User: What is the target, and where does the binder sit on it?

Advisor: The target is a toxin from Betaproteobacteria, possibly just one domain of it. The binder, a nanobody, is modelled against a mostly helical surface and a strand near the toxin's N-terminus. All structures and binding outcomes here come from computation, not measurement.

User: Here are the sequences, numbered sequentially rather than by an antibody scheme.

Target: MSRVRLRPQAELDILEIWTYIAEDNFAAADRWVDALNDSFALWATQPALGRPRDEVDAGLRSLAFGRYVVFYETLADGIDVIRVLHGSRDVDQAFNR

Starting nanobody: EVQLLESGGGLVQPGGSLRLSCAASGFLVSDDFMSWVRQAPGKGPEWVSGIDGEGGETYYADSVKGRFTISRDNSKNTLYLQMNSLRAEDTAVYYCARAEKINREDFALRIYRGQGTLVTVSS

Predicted complex (target, then binder):
Amino acid sequence: MSRVRLRPQAELDILEIWTYIAEDNFAAADRWVDALNDSFALWATQPALGRPRDEVDAGLRSLAFGRYVVFYETLADGIDVIRVLHGSRDVDQAFNR
Amino acid sequence: EVQLLESGGGLVQPGGSLRLSCAASGFLVSDDFMSWVRQAPGKGPEWVSGIDGEGGETYYADSVKGRFTISRDNSKNTLYLQMNSLRAEDTAVYYCARAEKINREDFALRIYRGQGTLVTVSS
Repeated sequence: MSRVRLRPQAELDILEIWTYIAEDNFAAADRWVDALNDSFALWATQPALGRPRDEVDAGLRSLAFGRYVVFYETLADGIDVIRVLHGSRDVDQAFNR
Repeated sequence: EVQLLESGGGLVQPGGSLRLSCAASGFLVSDDFMSWVRQAPGKGPEWVSGIDGEGGETYYADSVKGRFTISRDNSKNTLYLQMNSLRAEDTAVYYCARAEKINREDFALRIYRGQGTLVTVSS
């Protein structure tokens, strides 16, 4: 049994991206969220799949999802999603460095 | 069945105030991340403010910080947006939005929104 947890900031990140995509098409925004949900479920079955990102924060990992990068930590039974950021964003600034 | 019903919109002069309400049914506003999203005429939607379901931490877009306050009344299952110092650029349809985390073996996040309430800021 694999588990996905979202931190509040990750929920906000996802909602902000949803809002951006919905600019032209609410259905496309919903489909983007559905695809992200499917990826989270898959990654939770293989939590070590992502690239280690200890240079950002100890224990952090990342995986690409289209133009976005998902930052997460492993759980004993899945993943804990910390942030979902556009790939062009300054990671240090997003993690309040 | 999940429903979100926005109210409180209207015509107001620049500098005025309005309070928007979002009556929720089919879920508890205290359980989920709740937000206000607005869409100005001819523009894309803009996220405005949010409140998380745990400790009730609040979040604001830079464009509204210091002027808008998000809150909730759990006994009435209602989300509010107090809008002060309104400006012409705040003219928009305001939507209440819910980010539901579906509790299953496979996680899923779903975004719901209501039909919106129109705020017009004009002389």

The first trial puts isoleucine in place of Leu109 in the binder's CDR3. The leucine rests against target Leu6 and Ile14, and its backbone hydrogen-bonds to target Asn37. What happens?

Advisor: Computed binding is about the same, so the starting design remains the baseline, the best design so far. Isoleucine keeps those contacts, suggesting that either hydrophobic shape fits in this setting.

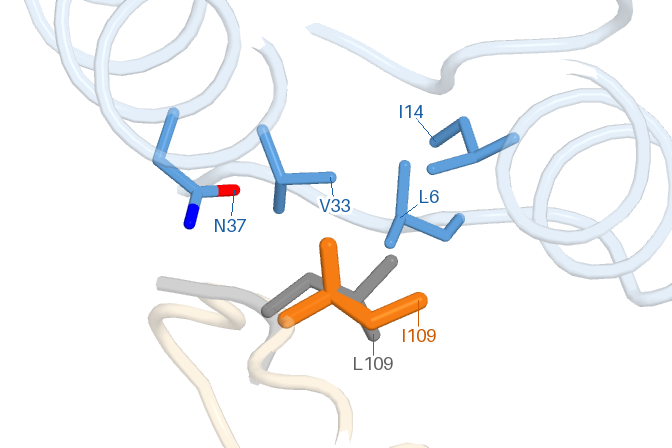
Isoleucine in place of Leu109 near target Leu6, Ile14, Val33 and Asn37, with the old side chain gray, the new one orange and target residues blue. These views use one predicted model apiece and draw its polar contacts as dashes; the text goes by what most predictions agree on, which may be fewer bonds.

User: What about methionine in place of Ser35, tyrosine in place of Ala99 and threonine in place of Ala108? The first two graze target Leu15 and Glu11, respectively, while Ala108 meets target Asn37.

Advisor: This variant is predicted to bind far more weakly. It has no reliable modelled pose, so crowding by the larger side chains is only a guess.

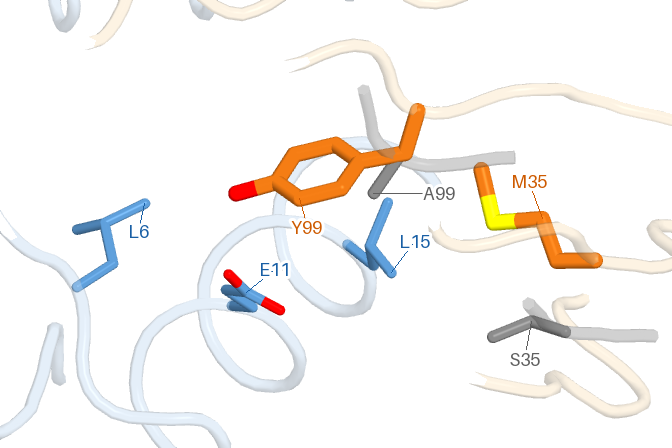
Tyrosine in place of Ala99 and methionine in place of Ser35, near target Leu6, Glu11 and Leu15.

User: And proline in place of Ala99, the CDR3 residue that grazes target Glu11?

Advisor: Computed binding goes down, and the binder's placement is uncertain. Proline restricts the backbone and may distort the base of the loop.

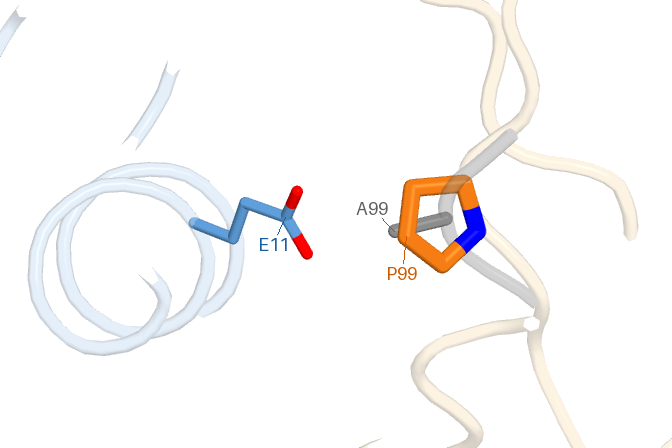
Proline in place of Ala99, beside target Glu11.

User: How does leucine in place of Ala99 fare at that same spot by target Glu11?

Advisor: It is predicted to bind far more tightly and becomes the baseline. Leucine packs against target Glu11 and Ile14, probably filling space that alanine leaves empty. Binder Asn103 also gains a hydrogen bond to the backbone of target Val4.

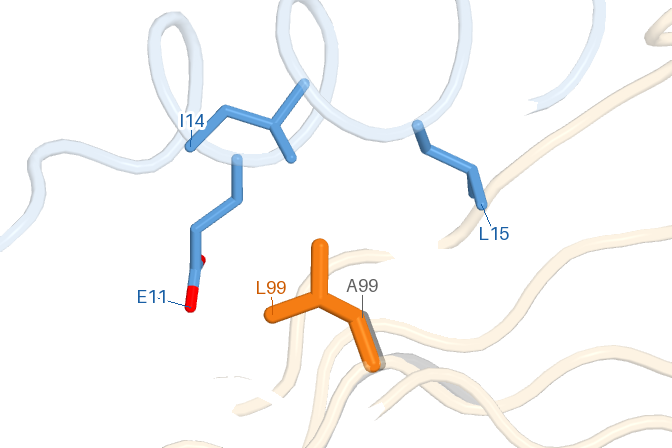
Leucine in place of Ala99, near target Glu11, Ile14 and Leu15.

User: Next come valine in place of Tyr59, tryptophan in place of Asn103 and leucine in place of Phe107. Tyr59 in CDR2 touches target Leu12, Asn103 makes that hydrogen bond, and Phe107 covers target Val4, Leu6 and Phe40.

Advisor: The combination scores far below the baseline. Val59 has no lasting contact, Trp103 only brushes target Val4, and Leu107 misses target Phe40. Lost aromatic packing and the missing hydrogen bond could both contribute.

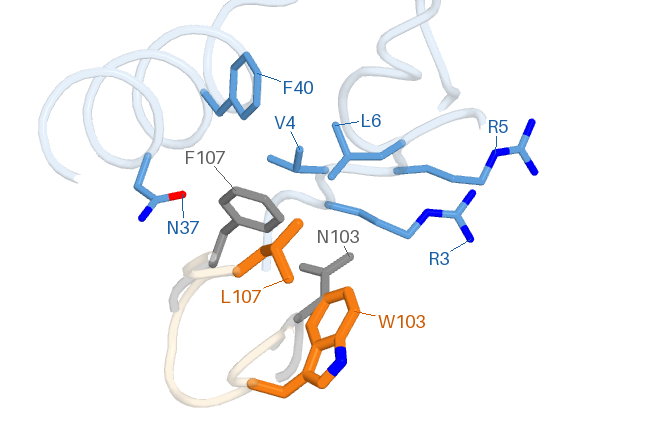
Leucine in place of Phe107 and tryptophan in place of Asn103, near target Val4, Leu6 and Phe40.

User: What about phenylalanine in place of Ile111, which lies in CDR3 against target Leu15 and Trp18?

Advisor: Computed binding drops sharply. The ring adds target Ile14 and Val33 to its contacts, but binder Phe33, Pro45 and Trp47 lose target Leu15, Phe26 and Thr19, respectively. The extra bulk may shift the rest of the interface, so more local contact need not help.

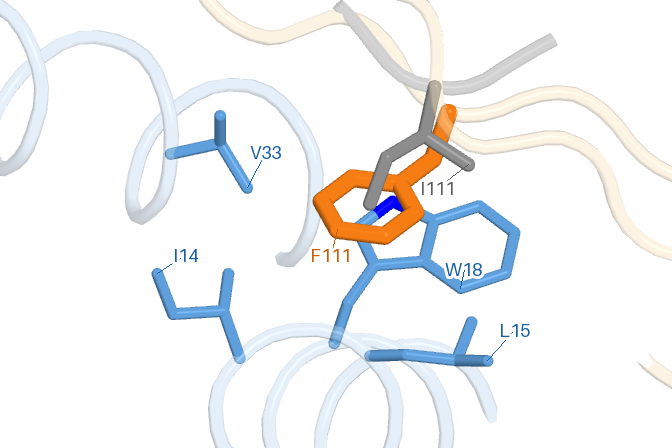
Phenylalanine in place of Ile111, among target Ile14, Leu15, Trp18 and Val33.

User: In CDR1, Phe33 now contacts target Glu11, Leu12 and Leu15. What does tyrosine in place of Phe33 do?

Advisor: It is predicted to diminish binding. Of those partners, tyrosine keeps only Leu12. Its hydroxyl may be hard to accommodate on this largely nonpolar patch, displacing the ring.

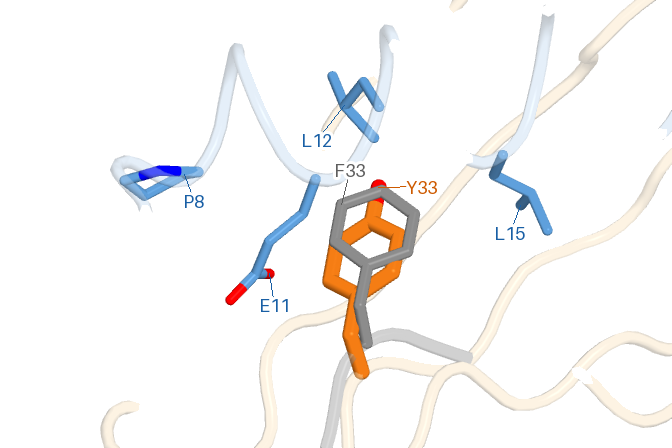
Tyrosine in place of Phe33, near target Glu11, Leu12 and Leu15.

User: Suppose tyrosine in place of Phe33 and phenylalanine in place of Ile111 come together with valine in place of Asp52, which grazes target Pro8.

Advisor: That design scores far below the baseline and gives no dependable pose. Both aromatic replacements are unfavorable alone, so valine's effect cannot be separated out.

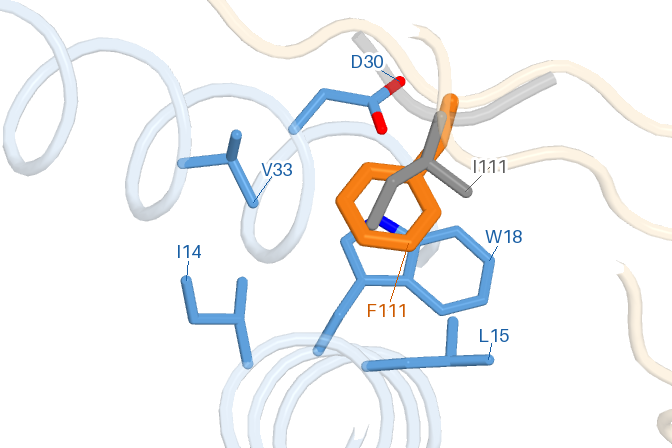
Phenylalanine in place of Ile111, near target Ile14, Leu15, Trp18 and Val33.

User: With Leu99 present, what about isoleucine in place of Leu109, which still touches target Leu6, Ile14 and Asn37?

Advisor: Now it is predicted to boost binding, and it is carried forward. Isoleucine keeps target Leu6 and the hydrogen bond to Asn37, while trading Ile14 for Val33 and Phe40. Binder Asp52 settles against target Pro8, and binder Asn103 loses its hydrogen bond. Perhaps Leu99, by covering target Ile14, frees position 109 to pack elsewhere. A replacement's value can depend on its neighbors.

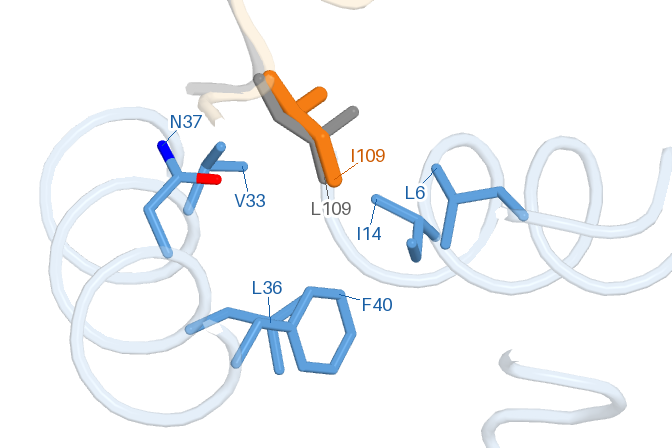
Isoleucine in place of Leu109, among target Leu6, Ile14, Val33, Asn37 and Phe40.

User: And proline in place of Asp106, a CDR3 residue with no persistent target contact?

Advisor: Predicted binding is essentially unchanged, and the baseline stays. Proline only skims target Ala41, apparently too lightly to matter.

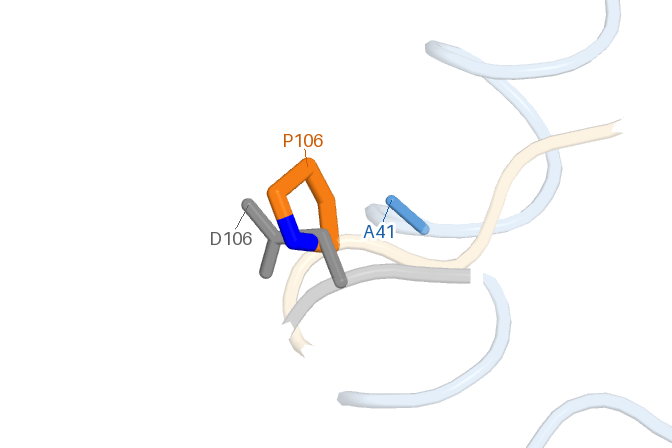
Proline in place of Asp106, beside target Ala41.

User: What about isoleucine in place of Leu99, which sits against target Glu11 and Ile14?

Advisor: The variant is predicted to bind more weakly. Isoleucine keeps target Glu11 but reaches Leu15 instead of Ile14. Binder Gln39 gains a hydrogen bond to target Glu23, yet binder Phe33 loses target Leu15, and binder Pro45 slips off target Ala22 and Glu23. Branching nearer the backbone may suit this space less well.

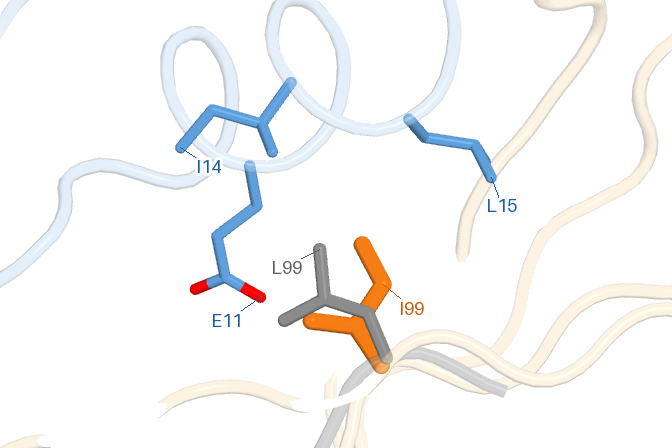
Isoleucine in place of Leu99, near target Glu11, Ile14 and Leu15.

User: Another trial has leucine in place of Phe33, leucine in place of Ile109 and tyrosine in place of Ile111. Phe33 and Ile111 share target Leu15, while Ile109 hydrogen-bonds to target Asn37.

Advisor: Computed binding goes down steeply. Leu33 loses target Leu15, Leu109 lacks the hydrogen bond, and binder Leu99 loses target Ile14, although Tyr111 hydrogen-bonds to the backbone of target Leu15. A ring at 111 may again be too large, but this trial does not isolate it.

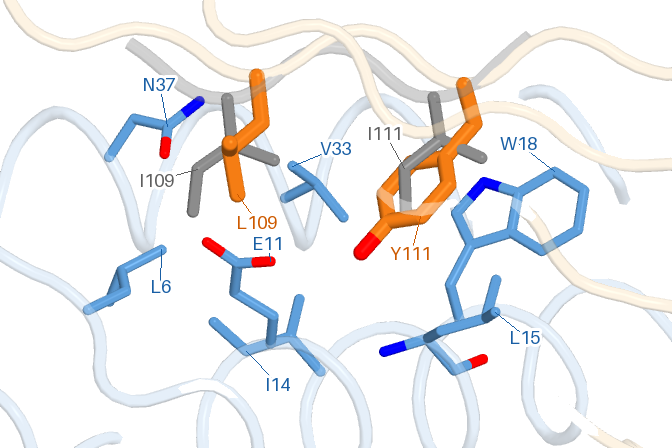
Leucine in place of Ile109 and tyrosine in place of Ile111, near target Leu6, Leu15, Trp18 and Asn37.

User: How about serine in place of Asp52, aspartate in place of Glu54 and threonine in place of Ala108? Asp52 rests on target Pro8, Glu54 grazes it, and Ala108 brushes target Asn37.

Advisor: They score about level with the baseline and are not kept. Ser52 and Thr108 preserve the old contacts, Asp54 has no stable partner, and binder Ile111 loses target Leu15. The replaced positions seem tolerant of modest changes.

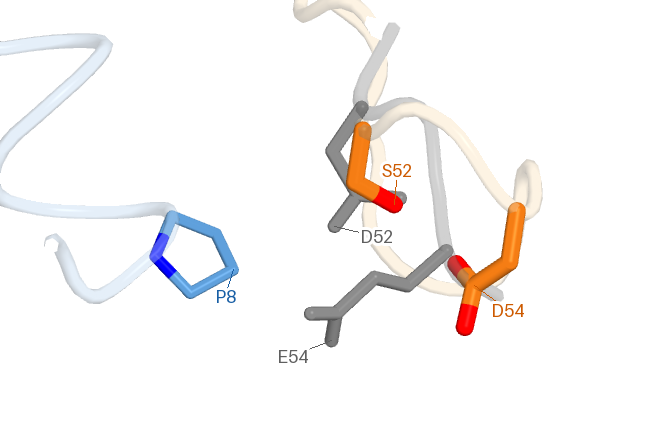
Serine in place of Asp52 and aspartate in place of Glu54, beside target Pro8.

User: What if serine in place of Asp52 comes with tyrosine in place of Asn103 and proline in place of Asp106? Asp52 meets target Pro8, Asn103 skims target Val4, and Asp106 has no regular partner.

Advisor: Computed binding goes up, and all three enter the baseline. Ser52 and Tyr103 make much the same contacts as before, and Pro106 grazes target Ala41. These contacts do not explain the gain. Tyrosine is the only replacement not seen earlier, but it is untested alone, so credit belongs to the combination.

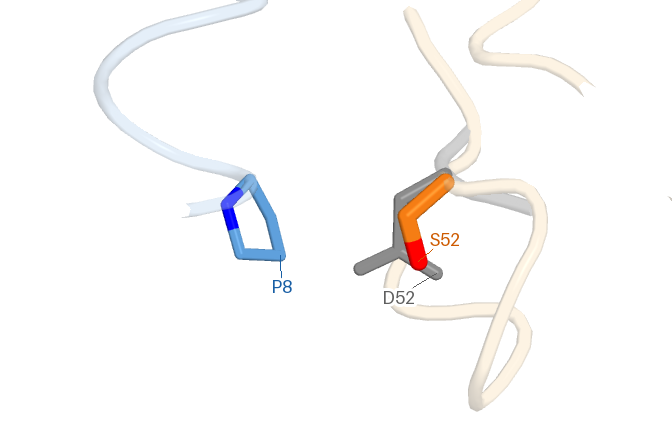
Serine in place of Asp52, beside target Pro8.

User: And glycine in place of Arg104, which sits in CDR3 without consistently touching the target?

Advisor: Computed binding hardly moves, so arginine stays. Glycine makes no lasting contact either, suggesting that this side chain matters little to the interface.

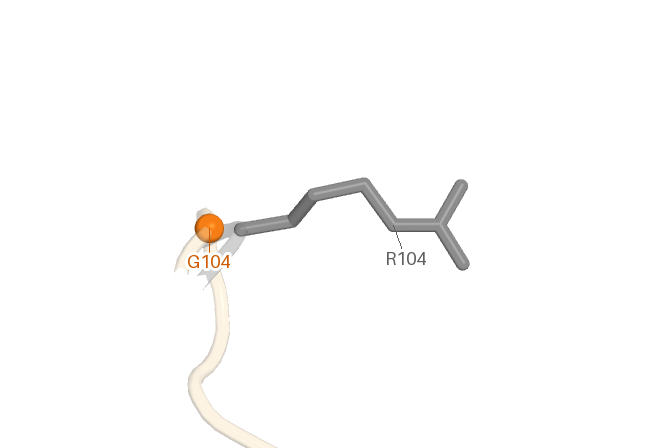
Glycine in place of Arg104, with no target residue close enough to draw.

User: What about tyrosine in place of Ile109, which contacts target Leu6, Val33 and Phe40?

Advisor: It is predicted to diminish binding greatly. Tyrosine retains target Leu6 and the hydrogen bond to Asn37 but loses Val33 and Phe40. Binder Leu99 and Lys101 also lose packing. The large, polar-tipped ring probably fits poorly in a space suited to a branched aliphatic side chain.

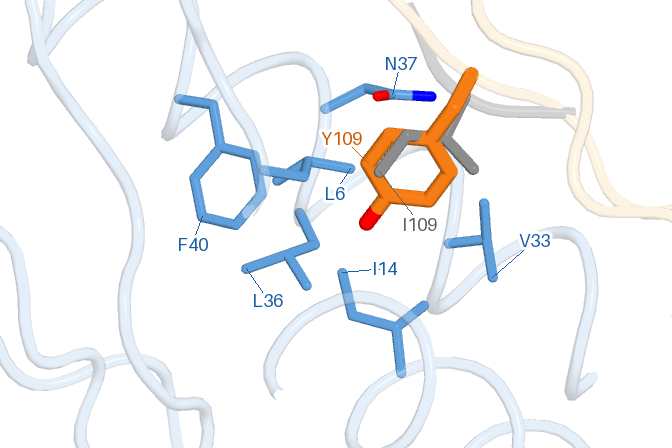
Tyrosine in place of Ile109, among target Leu6, Val33, Asn37 and Phe40.

User: Consider isoleucine in place of Lys101, aspartate in place of Glu105 and leucine in place of Ala108. Lys101 lies along target Leu6 and forms a salt bridge with target Glu11. Glu105 brushes target Met1 and Ser2, and Ala108 grazes target Asn37.

Advisor: This set scores below the baseline. Ile101 keeps the packing but cannot form the salt bridge, Asp105 has no stable contact, and Leu108 presses on target Asn37. Binder Arg113 also loses target Trp18. The missing charge pair is a plausible cause, though it is not tested separately.

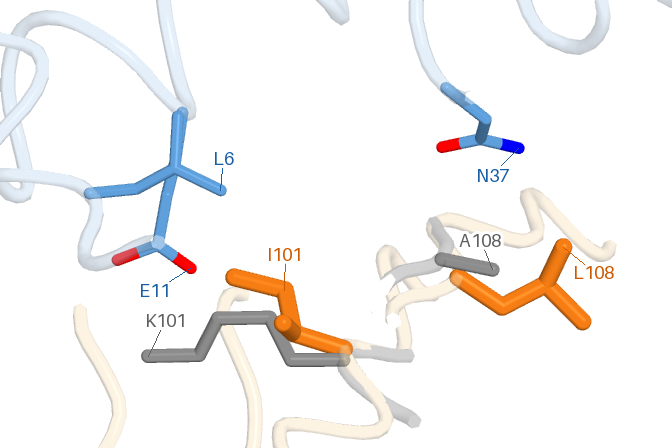
Isoleucine in place of Lys101 and leucine in place of Ala108, near target Leu6, Glu11 and Asn37.

User: Which design ranks highest overall?

Advisor: The one carrying Ser52, Leu99, Tyr103, Pro106 and Ile109. It has a confidently modelled interface and is predicted to bind far more tightly than the start.

Its sequence is: EVQLLESGGGLVQPGGSLRLSCAASGFLVSDDFMSWVRQAPGKGPEWVSGISGEGGETYYADSVKGRFTISRDNSKNTLYLQMNSLRAEDTAVYYCARLEKIYREPFAIRIYRGQGTLVTVSS

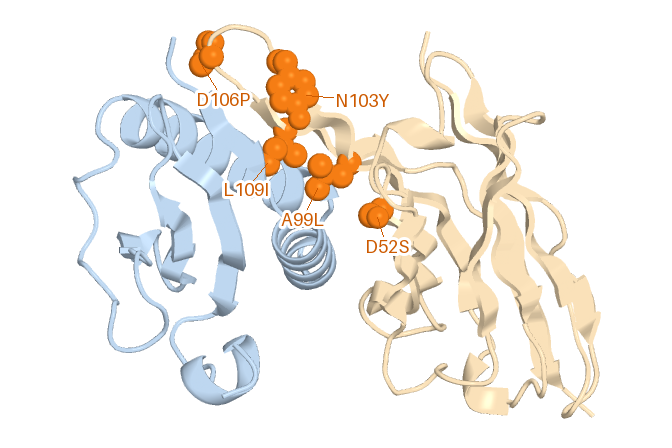
The final complex, with the target pale blue, the binder pale orange and side chains that differ from the start as orange spheres.

User: So what does this target want from a binder?

Advisor: The predictions favor medium-sized aliphatic side chains in CDR3: leucine at 99 against target Glu11, Ile14 and Leu15, isoleucine at 109 against target Leu6, Val33 and Phe40, and isoleucine at 111 against target Leu15 and Trp18. They also favor phenylalanine at 33, over target Glu11, Leu12 and Leu15.

Combined replacements suggest, less firmly, keeping the binder's aromatic Tyr59 and Phe107, the Lys101 salt bridge to target Glu11, and the backbone hydrogen bond from 109 to target Asn37. The binder's framework residues Pro45, Trp47 and Arg113 extend the interface, though no trial varies them.

The replacements to avoid, by these predictions, are proline or isoleucine at 99, tyrosine at 33 or 109, and an aromatic ring at 111. A close hydrophobic fit appears to matter more here than added bulk.